Substitutions in a minibinder against an Actinomycetes DUF4129 domain-containing protein

Target, the DUF4129 domain-containing protein: QLRADAERSARSGDWDEATVLRFRALARGLLERDLIDPAPGATAQSIARDISTAFPIESAAVRSAAASFDDVRYLRHPATEQSYSELAATDDRLVALRPELVIS

Starting 65-residue binder: PDLLSEEEIKKFIKENKKLAPIPLDGDLSKAERNYEKLADSFEELRKKLSPEAFEEVKNKVLGGN

A model of the two together, with the target as the first chain:
């Protein structure tokens, strides 16, 4: 639902709302797969750190994803189509990937 | 230049850090109000600090290293 809501917002040109919803969808998807276990009070930055542990190769992308969320939600920096697209691509990769470290 | 004392900055961080958490489960509507409060707080803070000082405070509130 969050991903669908994010895509609806993006189609309407509301990149801010799309970014917020897509980051939440990204994090929630990994939580539901038991790939992260955020403590109560987790922030976007702490969630990005948790994701980096599970998927080291995506470390830079998830850091950028969390920064995009914070920029939009707390810093009132408008998102762009480009920044949303990068976030969405990161989410898509995480949905498709199994952590390389899962086989250990 | 900075218009806030060290003590006022510490108070800002303490009061606003509790608004930064993102609930991944449960009631997201309550979180949206906290986000707006924090965004308002950062907007006011930006007017009172240099860009460098603002960045340091922002990182402490949002959990960046």
């Amino acid at each position: 639902q969050l991903r669908a809501d994010a895509e609806r917002s993006a189609r309407s040109g509301d990149w801010d709302e799309a970014t917020v919803l897509r980051f939440r969808a990204l994090a929630r998807g990994l939580l539901e797969r038991d790939l992260i276990d955020p403590a109560p009070g987790a922030t976007a930055q702490s969630i990005a750190r948790d994701i980096s542990t599970a998927f080291p190769i995506e470390s830079a992308a998830v850091r950028s994803a969390a920064a995009s969320f914070d920029d939009v939600r707390y810093l009132r920096h408008p998102a762009t189509e480009q920044s949303y697209s990068e976030l969405a691509a990161t989410d898509d990769r995480l949905v498709a990937l199994r952590p390389e470290l899962v086989i250990s | 230049p900075d218009l806030l004392s060290e003590e006022e900055i510490k108070k800002f961080i303490k009061e606003n850090k509790k608004l930064a958490p993102i609930p991944l489960d449960g009631d997201l509507s309550k979180a949206e109000r906290n986000y707006e409060k924090l965004a308002d707080s950062f907007e006011e803070l930006r007017k009172k600090l240099s860009p460098e000082a603002f960045e340091e405070v922002k990182n402490k509130v949002l959990g960046g290293n």

All structures and binding effects described here were predicted by computation, not measured.

1. Tyr35Ile left predicted binding about unchanged and was not kept. In the binder's second helix, Tyr35 had hydrogen-bonded to target Arg24 and rested against Arg73 and Tyr74. Isoleucine retained the packing without the hydrogen bond. Binder Leu28 also reached target Arg24, while binder Asp25 lost its salt bridge to target Arg28. The tyrosine hydroxyl appeared dispensable.

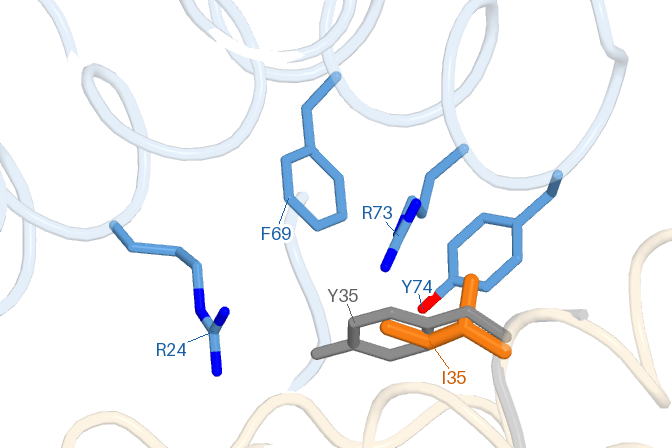
Tyr35Ile beside target Arg24, Phe69, Arg73 and Tyr74, with the old side chain gray, the new one orange and target residues blue. Only one of the repeated predictions is pictured each time, with dashes for its possible hydrogen bonds; the text goes by what most predictions agree on, which may be fewer bonds.

2. Lys58Asp scored below the starting design and was dropped. Lys58, in the third helix, had lain against target Leu75, and a short, charged aspartate may suit that hydrophobic neighbor poorly. The variant's placement was too uncertain to confirm this.

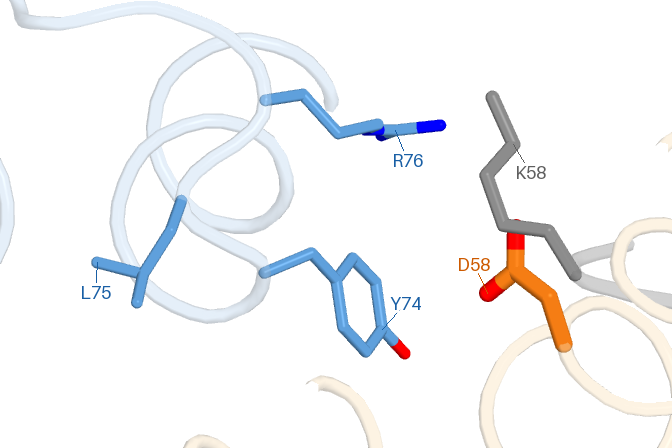
Lys58Asp with target Tyr74, Leu75 and Arg76.

3. Tyr35Ala improved predicted binding and became the best design so far. Like isoleucine, alanine still touched target Arg73 and Tyr74 while giving up the Arg24 hydrogen bond, and the binder's Asp25 salt bridge again disappeared. Binder Ile22 additionally reached target Ile47. Since isoleucine had brought no gain, a small side chain may have let the helix settle more comfortably.

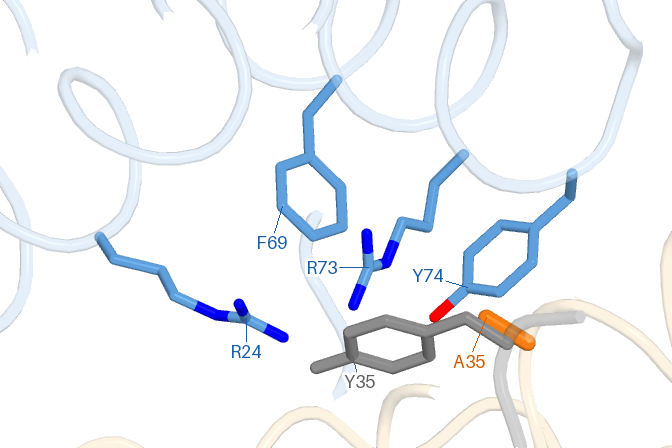
Tyr35Ala near target Arg24, Phe69, Arg73 and Tyr74.

4. Leu28Ile ranked level with the best design so far and was not adopted. At this second-helix position, both isomers leaned on target Arg24, so moving the side-chain branch apparently mattered little.

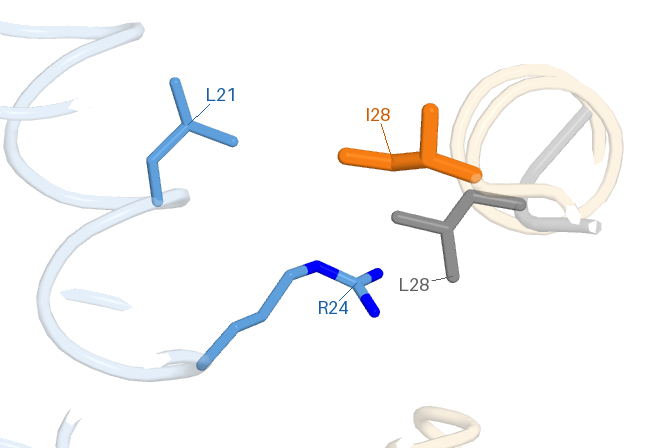
Leu28Ile next to target Leu21 and Arg24.

5. With Leu24Gln + Asn59Ser, predicted affinity fell, and neither was kept. Leu24, in the loop between the first two helices, had covered target Ala27, Leu31 and Ile47, with a backbone hydrogen bond to Arg28. Glutamine only grazed this area, and position 59 lost a faint contact with target Gln45. Binder Ile22 and Phe54 also parted from target Ile47 and Leu75, respectively. Uncovering the hydrophobic patch was a plausible cause, though the substitutions were not separated.

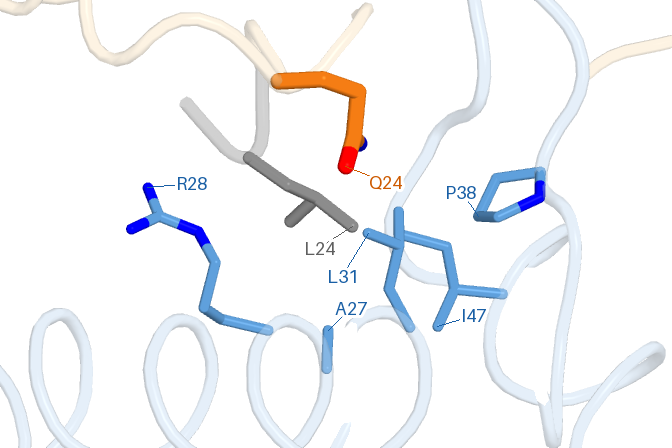
Leu24Gln with target Ala27, Arg28, Leu31, Pro38 and Ile47.

6. Lys14Glu + Pro23Phe ranked higher, and both were carried forward. Position 14, in the first helix, had no stable contact with the target before or after. In the loop, Pro23 had only brushed target Arg24, whereas binder Phe23 and Ile22 now both made backbone hydrogen bonds to it, although Ile22 left target Ala44. Removing proline's constraint may have let the loop adjust, but a contribution from Glu14 could not be excluded.

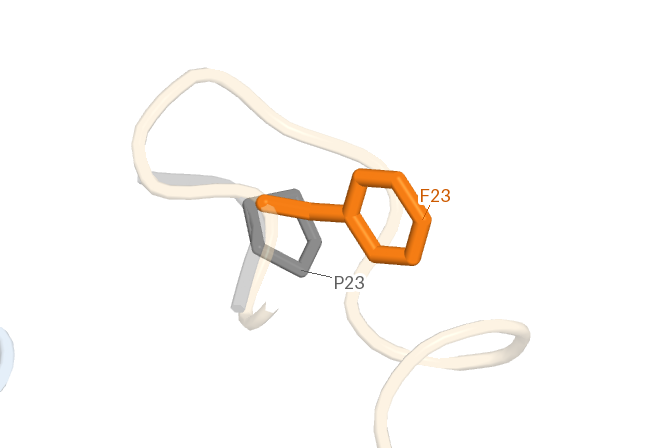
Pro23Phe, with no target residue near enough to be drawn.

7. Glu36Tyr + Lys58Gln made no appreciable difference to predicted binding, so the pair was set aside. Tyr36, in the second helix, traded a salt bridge with target Arg76 for a glancing contact, and binder Leu28 and Ala39 lost their packing against target Arg24 and Arg76, respectively. Gln58 lay against target Leu75 as lysine had. Alongside the aspartate result, this suggested that position 58 needed some reach more than a positive charge.

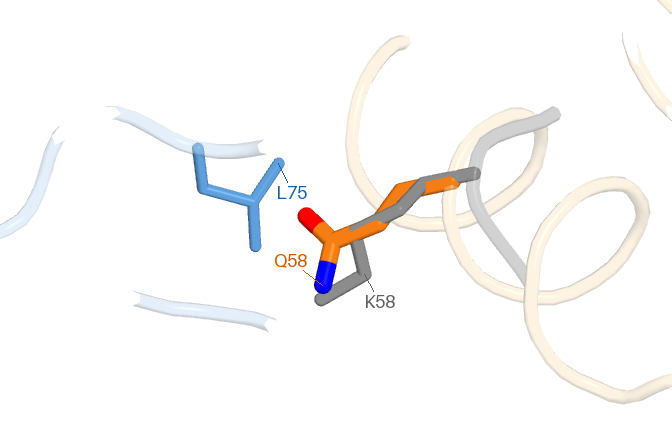
Lys58Gln beside target Leu75.

8. Leu28Lys + Ala35Tyr scored far below the best design so far and was rejected. Lys28 exchanged packing on target Arg24 for a salt bridge to Glu17, and Tyr35 added target Phe69 to its Arg73 and Tyr74 contacts. The extra contacts did not pay off. Restored bulk at 35 or a positive charge near target Arg24 could each have been responsible.

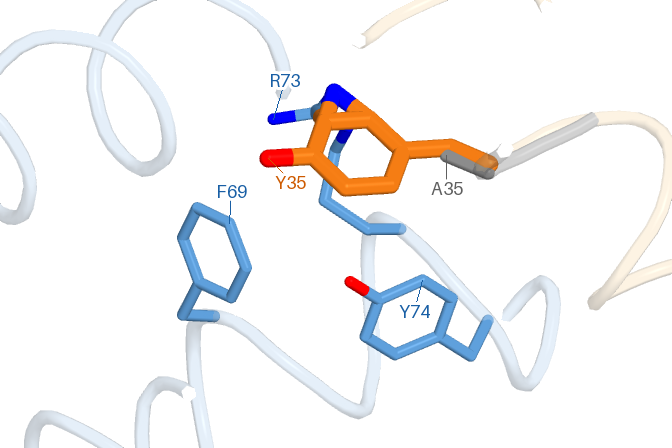
Ala35Tyr among target Phe69, Arg73 and Tyr74.

9. Phe23Asp + Leu62Trp sharply reduced predicted binding and was discarded. Binder Asp23 kept the backbone hydrogen bond to target Arg24. In the third helix, Trp62 retained leucine's contacts with target Thr43, Asp70 and Tyr74 and spread onto Leu75. Meanwhile, binder Phe42 lost target Tyr74 and Leu75, and binder Glu36 lost Arg76. The large indole may have displaced its neighbors, though the aspartate could also have hurt.

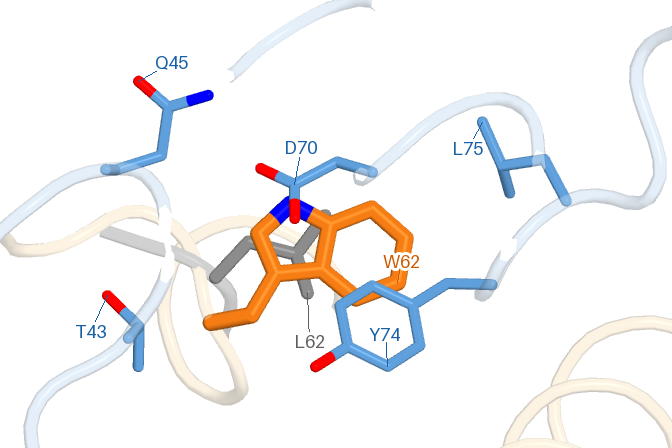
Leu62Trp with target Thr43, Gln45, Asp70, Tyr74 and Leu75.

10. Predicted affinity rose greatly with Leu24Glu + Leu28Ile, which became the best design so far. Glu24 made no lasting target contact, and binder Phe23 took over leucine's patch, gaining target Ala27, Arg28 and Leu31. Position 28 shifted from target Arg24 to Leu2. Backbone hydrogen bonds from binder Ala20 to target Tyr74 and from binder Phe23 to target Arg24 were lost. The aromatic ring probably filled the patch better, which would also explain why a polar residue at 24 had fared poorly before Phe23 was present. Leu28Ile alone had been neutral, but on an earlier design, so the credit could not be divided.

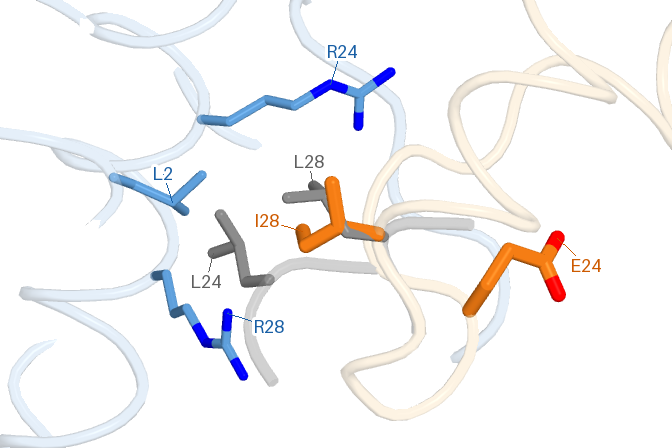
Leu24Glu + Leu28Ile near target Leu2, Arg24 and Arg28, with the old binder overlaid on the new pose.

11. Glu43Gln + Arg46His ranked about the same and was not retained. In the second helix, Gln43 replaced a salt bridge to target Arg76 with a hydrogen bond, and His46 gave up a marginal contact with target Leu75. A neutral partner may have sufficed because binder Glu36 and Asp40 also served Arg76.

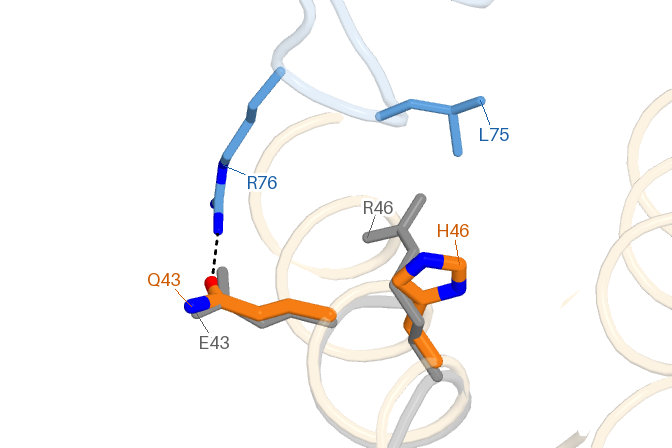
Glu43Gln + Arg46His beside target Leu75 and Arg76.

12. Glu32Asp ranked far lower and was dropped. Glu32, in the second helix, had formed salt bridges with target Arg24 and Arg73, plus packing and a backbone hydrogen bond with Arg73. Aspartate kept only the salt bridges. Binder Ile22 also lost its hydrogen bond to target Arg24, and binder Phe23 slipped off target Arg28 and Leu31. Charge alone was evidently insufficient, and the shorter side chain may have pulled the loop out of position.

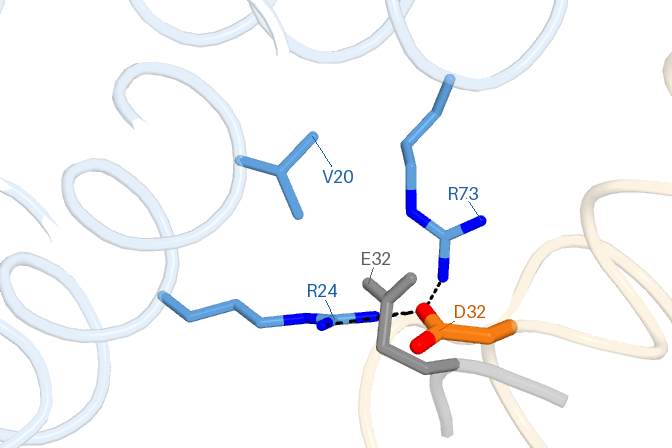
Glu32Asp with target Val20, Arg24 and Arg73.

13. Phe42Ile + Leu62Gly caused a large fall in predicted affinity and was not kept. Phe42, in the second helix, had sat firmly on target Tyr74 and Leu75, which isoleucine scarcely reached. Gly62 preserved the backbone hydrogen bond to target Thr43 but had no side chain to cover Asp70 and Tyr74. Binder Phe23 and Ile28 lost contacts too. Both substitutions removed packing around target Tyr74, a likely shared cause.

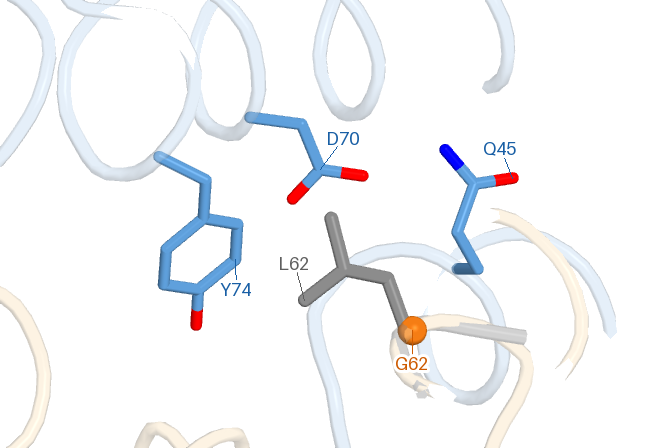
Leu62Gly near target Gln45, Asp70 and Tyr74.

14. Ala20Gly + Ile22Val scored well below the best design so far, by a large margin, and was rejected. Gly20, at the end of the first helix, gained a backbone hydrogen bond to target Tyr74. Val22 kept isoleucine's packing on target Phe23, Thr43, Ile47 and Phe69 and added Ala44, but lost the backbone hydrogen bond to Arg24. Binder Glu32 also loosened its hold on target Arg73. Glycine's flexibility or valine's smaller volume may have unsettled the loop.

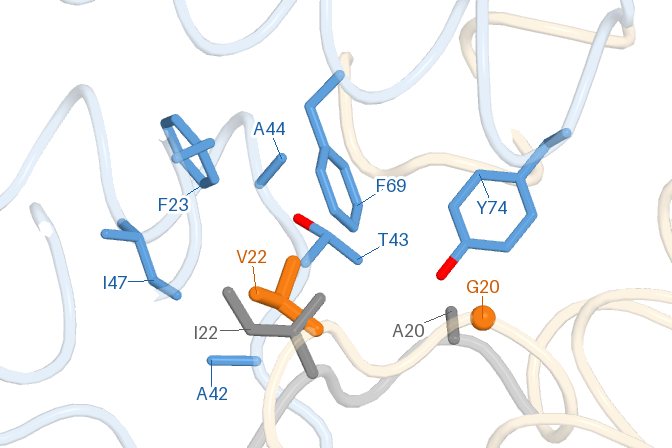
Ile22Val + Ala20Gly with target Phe23, Ala42, Thr43, Ala44, Ile47, Phe69 and Tyr74.

15. Predicted binding was greatly reduced by Ala20Ser + Ile28Glu, and neither was carried forward. Ser20 made a backbone hydrogen bond to target Tyr74, and Glu28 swapped packing on target Leu2 for a salt bridge to Arg24. Binder Ile22 and Glu32 lost their backbone hydrogen bonds to target Arg24 and Arg73, respectively. Glu28 may have competed for Arg24, although the serine's effect was not isolated.

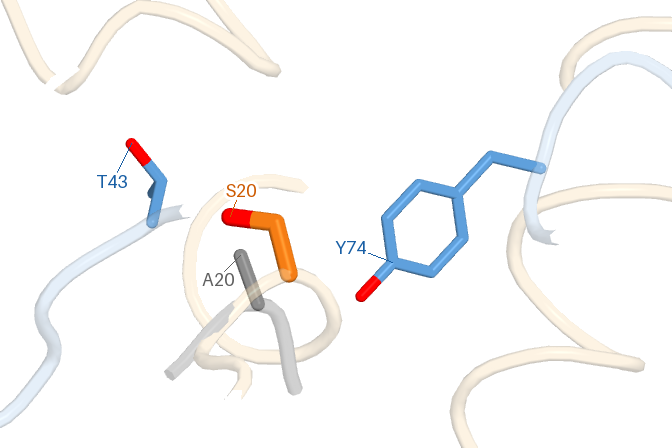
Ala20Ser beside target Thr43 and Tyr74.

16. Glu36Asp ranked lower and was discarded. Glu36 had by now bridged both target Arg73 and Arg76, while aspartate reached only Arg73. Binder Glu32 lost its packing on Arg73, and binder Phe23 left target Ala42. Because the tyrosine variant had tolerated losing the Arg76 salt bridge on an earlier design, these neighboring shifts may have mattered as much as the shorter reach.

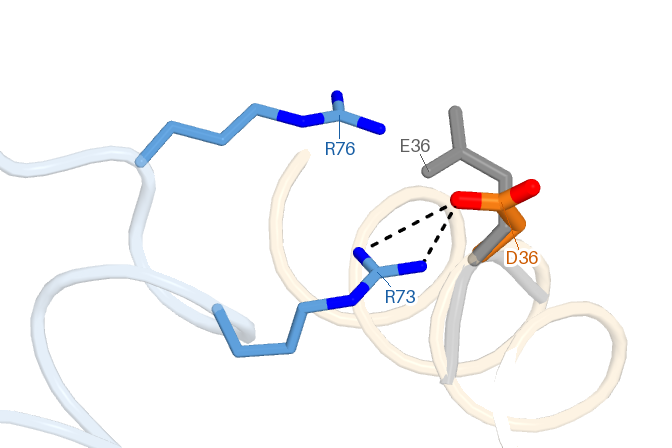
Glu36Asp with target Arg73 and Arg76.

17. Pro21Phe left predicted affinity essentially unchanged and was not adopted. Both loop residues rested on target Gly41. Binder Ile22 exchanged target Phe23 for Ala44, and binder Phe23 lost target Arg28. The larger ring found no additional partner, which may explain the lack of gain.

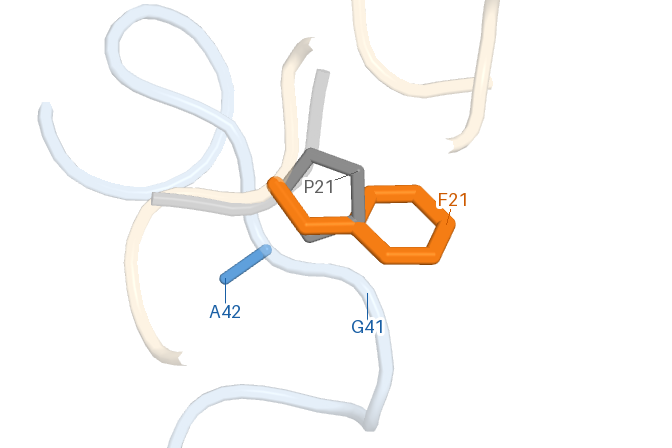
Pro21Phe near target Gly41 and Ala42.

The overall best was variant 10, carrying Lys14Glu + Pro23Phe + Leu24Glu + Leu28Ile + Tyr35Ala. It ranked far above the starting design, and its interface was predicted with confidence.

Final sequence: PDLLSEEEIKKFIEENKKLAPIFEDGDISKAERNAEKLADSFEELRKKLSPEAFEEVKNKVLGGN

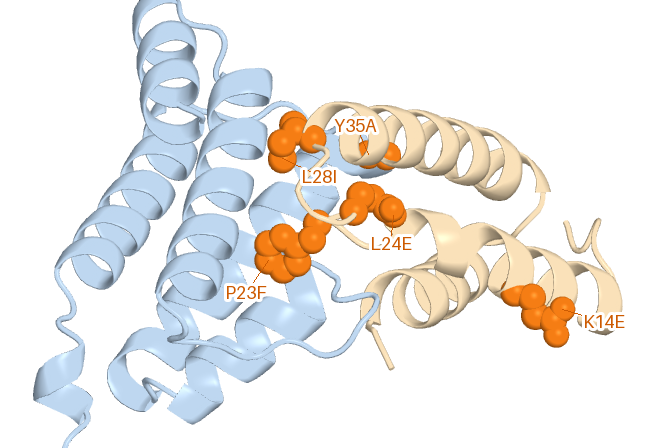
The final complex, with the target pale blue, the binder pale orange and side chains that differ from the start shown as orange spheres.

For this target, the predictions favored two hydrophobic anchors. In the binder's loop, Ile22 sat against target Phe23, Ile47 and Phe69, while binder Phe23 covered target Ala27, Leu31, Pro38 and Ile47, with a polar residue at 24 leaving it room. On the helices, binder Leu38, Ala39, Phe42, Phe54, Lys58 and Leu62 surrounded target Tyr74 and Leu75.

The target's Arg24, Arg73 and Arg76 were best met by acidic binder residues, with the length of glutamate preferred to aspartate at 32 especially, and also at 36. Position 35 favored small alanine, and 28 an aliphatic side chain. Binder positions 21, 43 and 46 appeared tolerant, and 58 accepted glutamine.

The predictions argued against aspartate at 58 and, on the evidence of paired substitutions only, against charge at 23 or 28, replacing Ala20, shrinking Ile22 or Phe42, and making 62 much larger or smaller. New polar contacts did not help in variants where the existing packing or backbone hydrogen bonds were disturbed.